Interviewer: The target is the biotin attachment protein from Micrococcaceae, and the binder is an antibody Fv, with each chain numbered sequentially from its first residue.
Target sequence: MSEILFPVLSEKNLEAGGTVATWFAPGRHRSGQDELIAELAVDKVDMEITAPEARTLTHLVEEGAIVKQQTVIATIG
Starting antibody, heavy and light chains: VH: EVKLVESGGGLVKPGGSLKLSCAASGFTFSSHSMSWVRQSPEKRLEWVAEVWKKGNYDYYPDTVTGRFTISRDNAKNILYLEMSSLRSEDTAMYYCTRPGNKPGSEGAMEYWGQGTLVTVSA VL: DILLTQSPASLSASVGETVTITCRASENINNKLAWYQQKQGKSPQLLVYNANTLAEGVPSRFSGSGSDTQFSLKINTLQPEDFGTYYCQHSKESPLTFGGGTKLEIK

Predicted complex (target, then binder):
Amino acid sequence: MSEILFPVLSEKNLEAGGTVATWFAPGRHRSGQDELIAELAVDKVDMEITAPEARTLTHLVEEGAIVKQQTVIATIG
Amino acid sequence: EVKLVESGGGLVKPGGSLKLSCAASGFTFSSHSMSWVRQSPEKRLEWVAEVWKKGNYDYYPDTVTGRFTISRDNAKNILYLEMSSLRSEDTAMYYCTRPGNKPGSEGAMEYWGQGTLVTVSA
Amino acid sequence: DILLTQSPASLSASVGETVTITCRASENINNKLAWYQQKQGKSPQLLVYNANTLAEGVPSRFSGSGSDTQFSLKINTLQPEDFGTYYCQHSKESPLTFGGGTKLEIK
Repeated sequence: MSEILFPVLSEKNLEAGGTVATWFAPGRHRSGQDELIAELAVDKVDMEITAPEARTLTHLVEEGAIVKQQTVIATIG
Repeated sequence: EVKLVESGGGLVKPGGSLKLSCAASGFTFSSHSMSWVRQSPEKRLEWVAEVWKKGNYDYYPDTVTGRFTISRDNAKNILYLEMSSLRSEDTAMYYCTRPGNKPGSEGAMEYWGQGTLVTVSA
Repeated sequence: DILLTQSPASLSASVGETVTITCRASENINNKLAWYQQKQGKSPQLLVYNANTLAEGVPSRFSGSGSDTQFSLKINTLQPEDFGTYYCQHSKESPLTFGGGTKLEIK
């Protein structure tokens, strides 16, 4: 099982974060490696997230959730 | 008020085909995955299909894979189930269901329609 | 596939009693368990999800508990409207599966 984290945005500002703007794949979906699974929004910049492994995706946060950097947003296992 | 109304059930011979519809109202249809759950005459419940809110992913158990196709029309707020190569064990009440759309509720069927009866008999 | 085994298959009880029914999973499903109530001639209705979270509108006399492989639904102070069949269902992975049901009858 691997954790998918909201990326590090600032090493100085630990409160930095954004939102999970869109899930492109559902929970319990068996993702292919490098499949596009989410889009994050940080200050009007969109960041795409892909699956690191060909395994089952589990969402840990809902769309629109405001999260801090390094929050676990999904698992692949 | 969430409302799910199934139609299209009936009597069909083995090997036949049927297309079920579910009219949805009272919520933003395109924000939810949708599922079909069937209940046998013996009262056993079986999940038989789910389609992602965007319509591009669909999921089935092995019991119906290759024979059933779930689809949705987000402009009309209609969920479909196309069934082919029907067998006697497909006889059941078919329910349109709406799963939750949050991490804690995604697999739970929050709302159920009244069901439509499919009978497969020679 | 994950098998859910419900116990008992049927149960008789009087109004005002407290009953507990159980659901055992064949493998660890964490807290990904839901409970449904089906009254005679009606569709199932969601009671509990995430093992212990009551669905909207469900009376507080219902409670769910358990994790991993062992789960229970408790109904305090049974009311006449509580008689029917109860099903557990997991959502840990595809395919989703249901337990065989527990029929709760009035004594």
The structures are computed models, and every effect on binding we discuss comes from a computed score of the interface, not from a laboratory measurement.

Interviewer: True or false: compared with the starting antibody, light K92->G/S94->G, two mutations in CDR-L3, changes predicted binding to the target very little.

Designer: False; predicted binding improves, so this design becomes the baseline. Before the change, light K92 makes only slight contact with the target's R28, and light S94 has no steady contact at all. Afterwards, both glycines hydrogen-bond to R28 through their own backbone. Between them, light E93 also gains packing and a hydrogen bond on the target's T56. A likely reason is that glycine, having no side chain, lets the loop's backbone come close to R28. Removing a lysine that faces an arginine of the same charge may help too. The two mutations arrive together, so neither earns the credit alone.

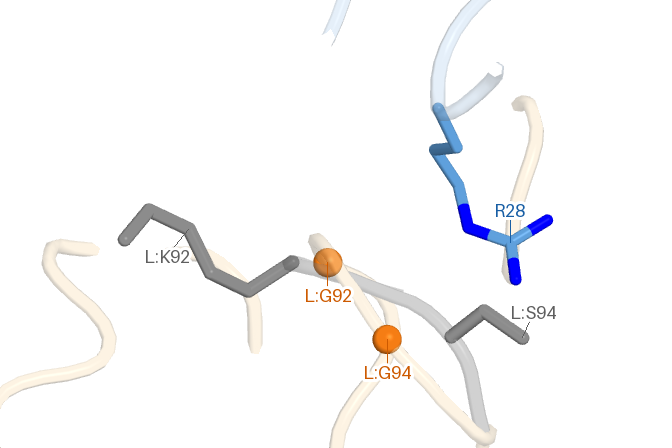
Light K92->G/S94->G beside the target's R28, with the old side chains in gray, the new residues in orange and the target in blue. Only one of the repeated predictions is pictured each time, with dashes for its possible hydrogen bonds; the text counts only contacts that most of the models share.

Interviewer: Take that baseline and put the lysine back, leaving light G94 in place. Does light G92->K compromise predicted binding?

Designer: Yes, it compromises it, and the baseline stays as it was. Light G92 gives a backbone hydrogen bond to the target's R28. With lysine there, the model no longer places the residue reliably, so that bond can't be counted on. Lysine is bulky and carries the same positive charge as R28, which plausibly explains the loss. This design also isolates position 92: with G94 already present, glycine is predicted to be better than lysine.

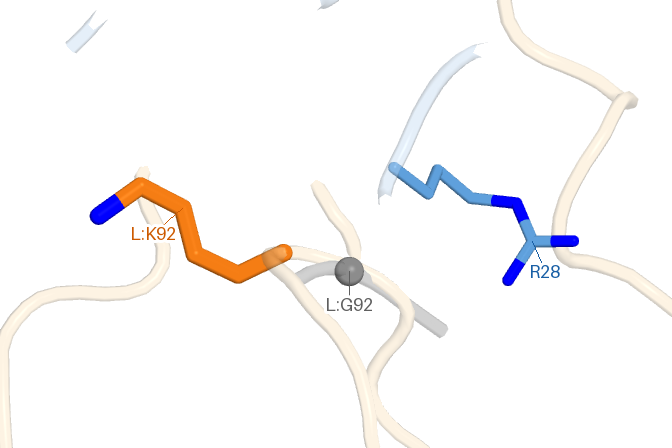
Light G92->K, shown with the target's R28.

Interviewer: Now a pair across both chains: heavy E106->Y in CDR-H3 with light G92->K in CDR-L3. Is this variant predicted to be a stronger binder?

Designer: No, it's predicted to be a weaker one, and the baseline is kept. Heavy E106 hydrogen-bonds to the target's H59, while light G92 holds R28 through its backbone. Neither replacement settles into a dependable position in the model. The light-chain mutation is already predicted to be harmful by itself, so it may account for the result. What tyrosine does at heavy 106 can't be separated out, and the safe reading is that the pair fails.

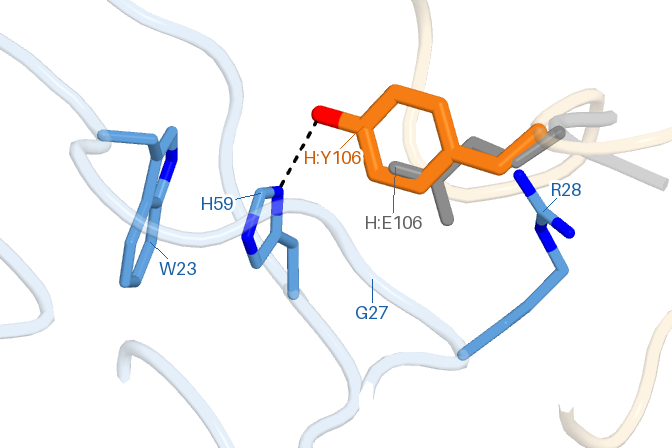
Heavy E106->Y, shown with the target's W23, G27, R28 and H59.

Interviewer: Moving to CDR-H2, does heavy Y57->P/Y59->H make this a weaker predicted binder of the target?

Designer: Yes, much weaker, so the baseline stands. Heavy Y57 packs against the target's A25, P26 and H29 and hydrogen-bonds to E35. Heavy Y59 packs on P26 and hydrogen-bonds to H29. After the double mutation, the model can't place either new residue with confidence. The likely cost is the loss of two large aromatic side chains that can both pack and hydrogen-bond. Proline has no polar group to offer E35, and histidine is smaller than tyrosine. How the damage divides between the two positions is not something this design can show.

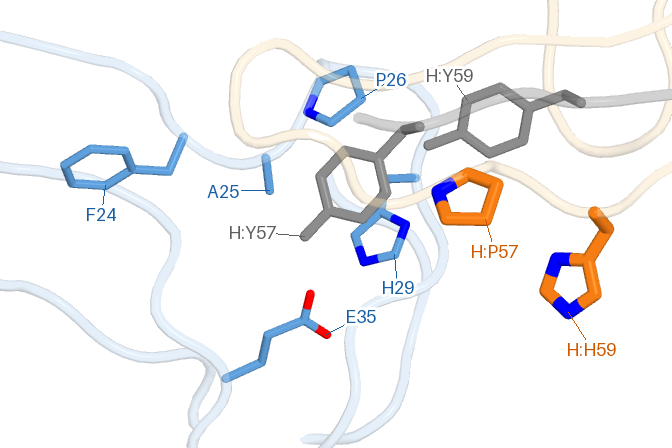
Heavy Y57->P/Y59->H, shown with the target's F24, A25, P26, H29 and E35.

Interviewer: After the heavy K102->N mutation in CDR-H3, does predicted binding to the target go down?

Designer: Yes, it goes down, and lysine stays in the baseline. Heavy K102 lies against the target's E62, whereas asparagine at the same place hardly reaches it. Lysine is long and positively charged, which suits an acidic partner. Asparagine is shorter and neutral, so it probably gives up both reach and charge attraction.

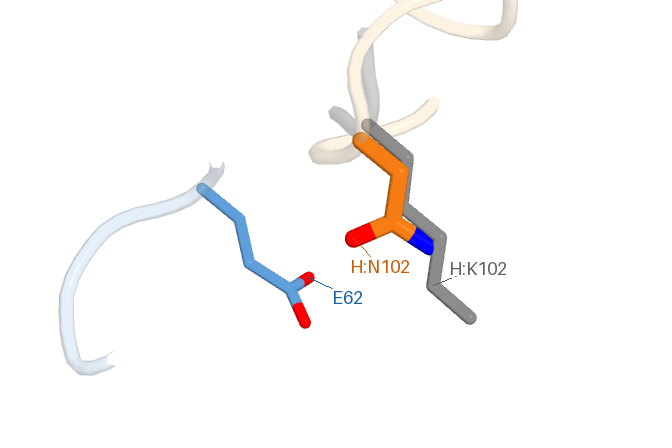
Heavy K102->N, shown with the target's E62.

Interviewer: Two residues further along the same loop, does heavy G104->P make the binder stick better to the target, according to the predictions?

Designer: Yes, predicted binding improves, and P104 joins the baseline. Neither glycine nor proline has a steady contact with the target here, so any benefit is indirect. Elsewhere the contacts rearrange. Heavy E50 now packs on and hydrogen-bonds to the target's H29, and heavy K102 forms a salt bridge with E62. In exchange, heavy Y57 gives up its packing on A25 and H29, and heavy Y59 loses its hydrogen bond to H29. Proline is stiffer than glycine and may steady the loop, but that is only an inference.

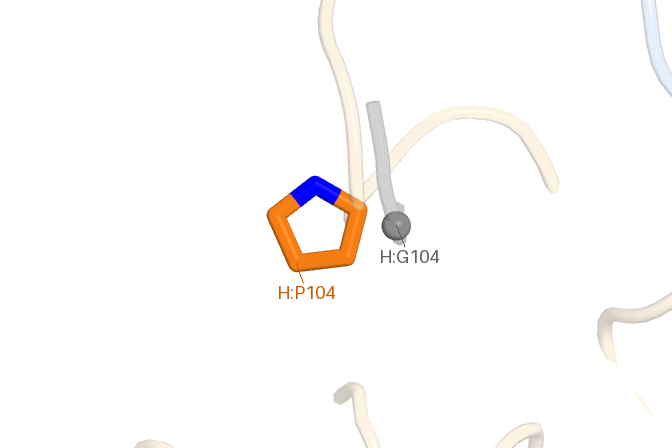
Heavy G104->P in CDR-H3, with no target residue close enough to be drawn.

Interviewer: True or false: compared with this new baseline, heavy Y59->T, back in CDR-H2, hardly alters predicted binding.

Designer: False; predicted binding deteriorates badly, and Y59 is retained. In the baseline, heavy Y59 packs on the target's P26 and H29. Threonine has no reliable position in the model. It keeps a hydroxyl group but loses the aromatic ring, and it is probably too small to cover the same surface. Unlike the earlier double mutation, this one tests position 59 alone.

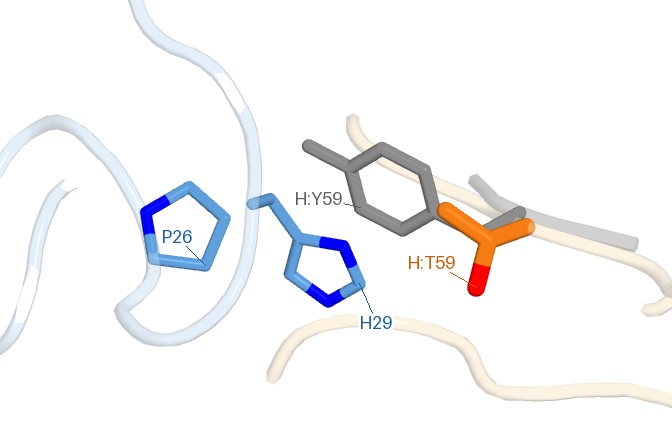
Heavy Y59->T, shown with the target's P26 and H29.

Interviewer: Heavy P99 sits at the start of CDR-H3. Does P99->L compromise predicted binding relative to the baseline?

Designer: No, it's a large predicted improvement, and L99 is carried forward. The contacts don't explain it. Neither proline nor leucine touches the target steadily, and no other contact is listed as changing. Leucine is more flexible than proline and might let the loop settle better within the antibody, but nothing in the interface confirms that.

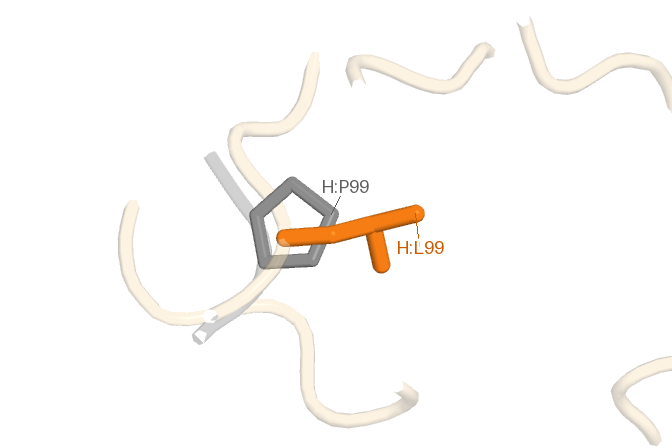
Heavy P99->L in CDR-H3, with no target residue close enough to be drawn.

Interviewer: Is the heavy E110->D variant, near the far end of CDR-H3, a stronger predicted binder?

Designer: No, it's predicted to bind about as well, so the baseline doesn't change. Residue 110 makes no steady contact with the target in either form. Glutamate and aspartate share a negative charge and differ mainly in length, which fits a neutral result. One contact does disappear: the salt bridge between heavy K102 and the target's E62. Its loss without a predicted penalty suggests that this bridge is not decisive on its own.

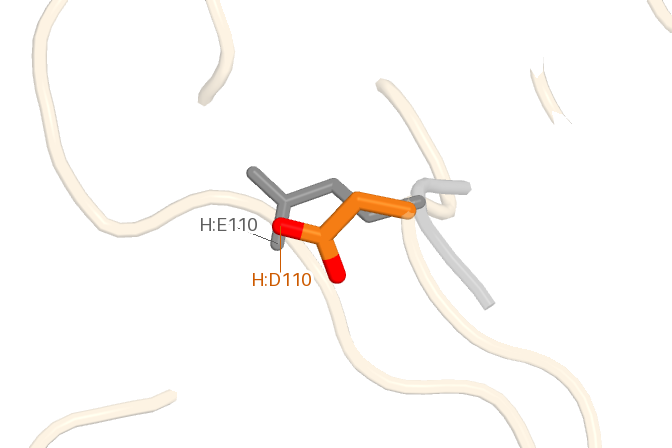
Heavy E110->D in CDR-H3, with no target residue close enough to be drawn.

Interviewer: Back to CDR-H2. Does heavy Y57->M make this a weaker predicted binder?

Designer: Yes, far weaker, and the baseline keeps its tyrosine. Heavy Y57 packs on the target's P26 and E35 and also hydrogen-bonds to E35. Methionine still packs on P26, but everything at E35 is gone. Methionine is greasy and has no hydroxyl, so it is a poor partner for a charged glutamate. Grease against P26 evidently isn't enough here, at least in the model.

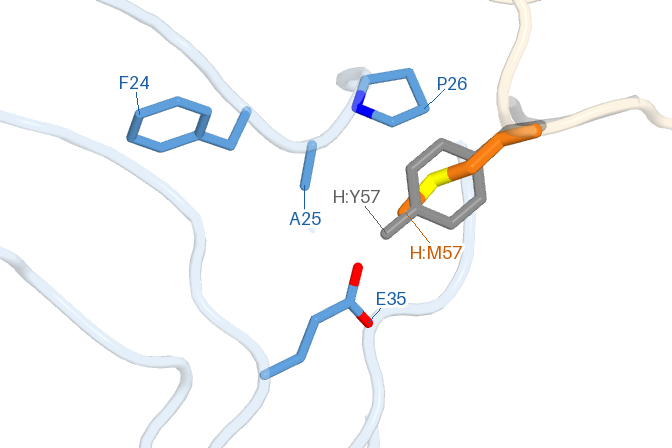
Heavy Y57->M, shown with the target's F24, A25, P26 and E35.

Interviewer: Returning to CDR-L3, does predicted binding fall after light G94->T?

Designer: Yes, it falls, and G94 remains. Glycine's backbone hydrogen-bonds to the target's R28, including to R28's own backbone. Threonine makes only marginal contact with R28. Some contacts appear elsewhere, such as a hydrogen bond from heavy K54 to the backbone of W23, while heavy E50 loses its hold on H29. The gains don't make up for the losses. Threonine's side chain probably hinders the close backbone approach that glycine permits.

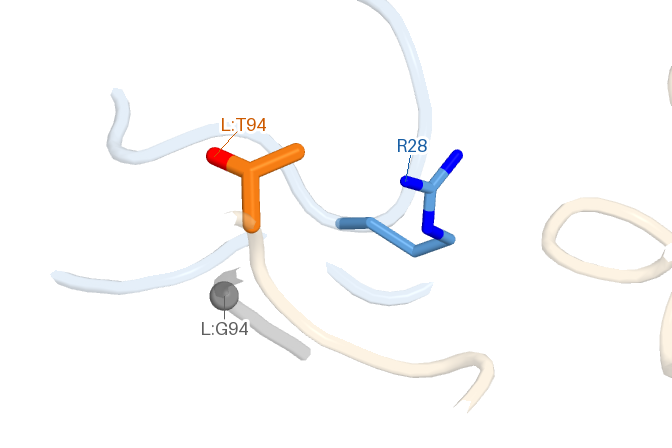
Light G94->T, shown with the target's R28.

Interviewer: And heavy A108->V, in the later part of CDR-H3: does it improve predicted binding to the target?

Designer: Yes, it does, and V108 enters the baseline. Neither alanine nor valine contacts the target steadily. Light E93 gains packing on the target's T58, while the salt bridge from heavy K102 to E62 is lost. Valine is larger and more hydrophobic than alanine, so it may fill space inside the antibody, but the contacts offer no firm explanation.

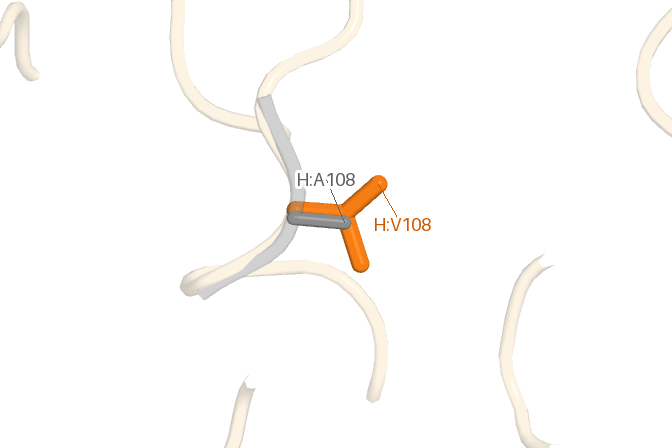
Heavy A108->V in CDR-H3, with no target residue close enough to be drawn.

Interviewer: True or false: light G92->L leaves predicted binding about where the baseline has it.

Designer: False; it becomes much worse, and G92 stays. The backbone hydrogen bond to the target's R28 disappears, and leucine barely meets that residue. Light E93 gains a hydrogen bond to T56 but loses packing on R28 and T56, and heavy K54 comes away from F24. Leucine is uncharged, so charge repulsion can't be the whole reason lysine fails here as well. What the two share is a large side chain where glycine has none.

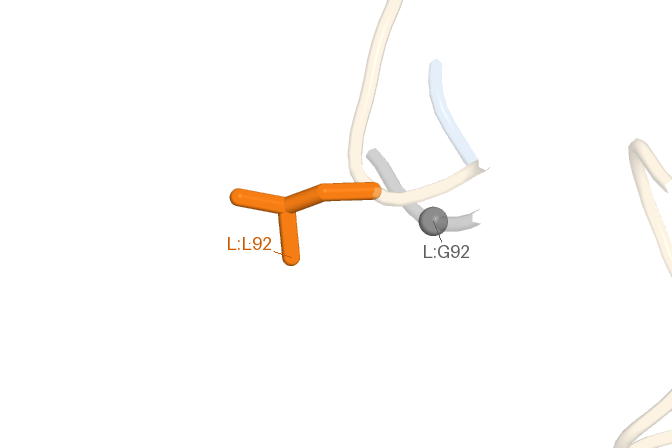
Light G92->L in CDR-L3, with no target residue close enough to be drawn.

Interviewer: Does heavy G107->N/light E93->H, one mutation in each chain's third CDR, compromise predicted binding?

Designer: Yes, severely, and the baseline is unchanged. Light E93 packs on the target's R28, T56 and T58 and hydrogen-bonds to T58. Histidine keeps only the packing on T56. On the heavy chain, G107 makes slight contact with R28, and asparagine packs on it more fully. Heavy E50 also loses its contacts with H29. Giving up a negative charge beside R28 is a plausible cost, but the two mutations come together and can't be ranked.

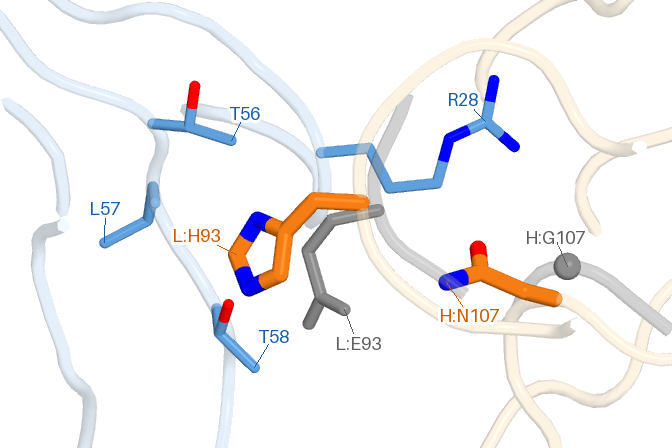
Heavy G107->N/light E93->H, shown with the target's R28, T56, L57 and T58.

Interviewer: Is the heavy Y59->F variant a stronger predicted binder?

Designer: No, it's predicted to bind about as well, so the baseline keeps tyrosine. Phenylalanine packs on the target's P26 and H29 just as tyrosine does, and heavy Y57 picks up packing on A25. The two side chains differ only by a hydroxyl, so the aromatic ring seems to be what matters at this position.

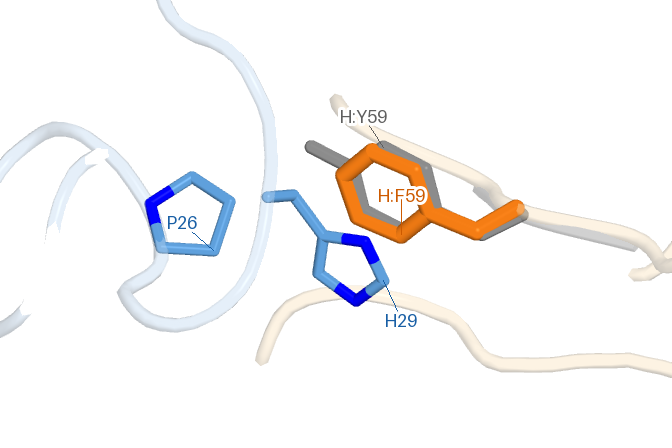
Heavy Y59->F, shown with the target's P26 and H29.

Interviewer: Which design is the overall best, then?

Designer: The one carrying heavy P99->L, G104->P and A108->V with light K92->G and S94->G. It is predicted to bind far better than the starting antibody.
Final antibody, heavy and light chains: VH: EVKLVESGGGLVKPGGSLKLSCAASGFTFSSHSMSWVRQSPEKRLEWVAEVWKKGNYDYYPDTVTGRFTISRDNAKNILYLEMSSLRSEDTAMYYCTRLGNKPPSEGVMEYWGQGTLVTVSA VL: DILLTQSPASLSASVGETVTITCRASENINNKLAWYQQKQGKSPQLLVYNANTLAEGVPSRFSGSGSDTQFSLKINTLQPEDFGTYYCQHSGEGPLTFGGGTKLEIK

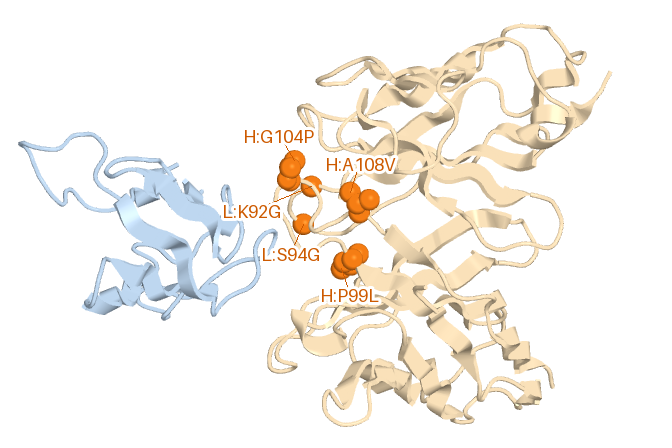
The whole final complex, with the target in pale blue, the binder in pale orange and the side chains that differ from the start as orange spheres.

Interviewer: So what does this target want from a binder?

Designer: In CDR-H2, the predictions favor aromatic side chains over the target's P26. Heavy 57 wants tyrosine, which also hydrogen-bonds to E35; methionine fails there. Heavy 59 accepts tyrosine or phenylalanine, but not threonine. Around them, heavy W52 packs on W23 through P26, E50 pairs with R28, and K53 pairs with E63. Those three are never varied, so their importance is inferred from contacts alone.

In CDR-L3, the predictions favor glycine at 92 and 94, where the backbone meets R28. Avoid lysine or leucine at 92 and threonine at 94. An acidic residue at light 93 looks well suited to R28 and its threonine neighbors, though histidine is tested there only alongside another mutation.

In CDR-H3, a long, positive lysine at heavy 102 is favored over asparagine near E62, even though a lasting salt bridge doesn't seem essential. Heavy P103 packs on the H59 to E62 stretch, and E106 hydrogen-bonds to H59; the first is untested, and the second is never tested alone.

The last lesson is to look beyond direct contacts. Leucine at heavy 99, proline at 104 and valine at 108 are all favored without steadily touching the target, for reasons the contacts leave open.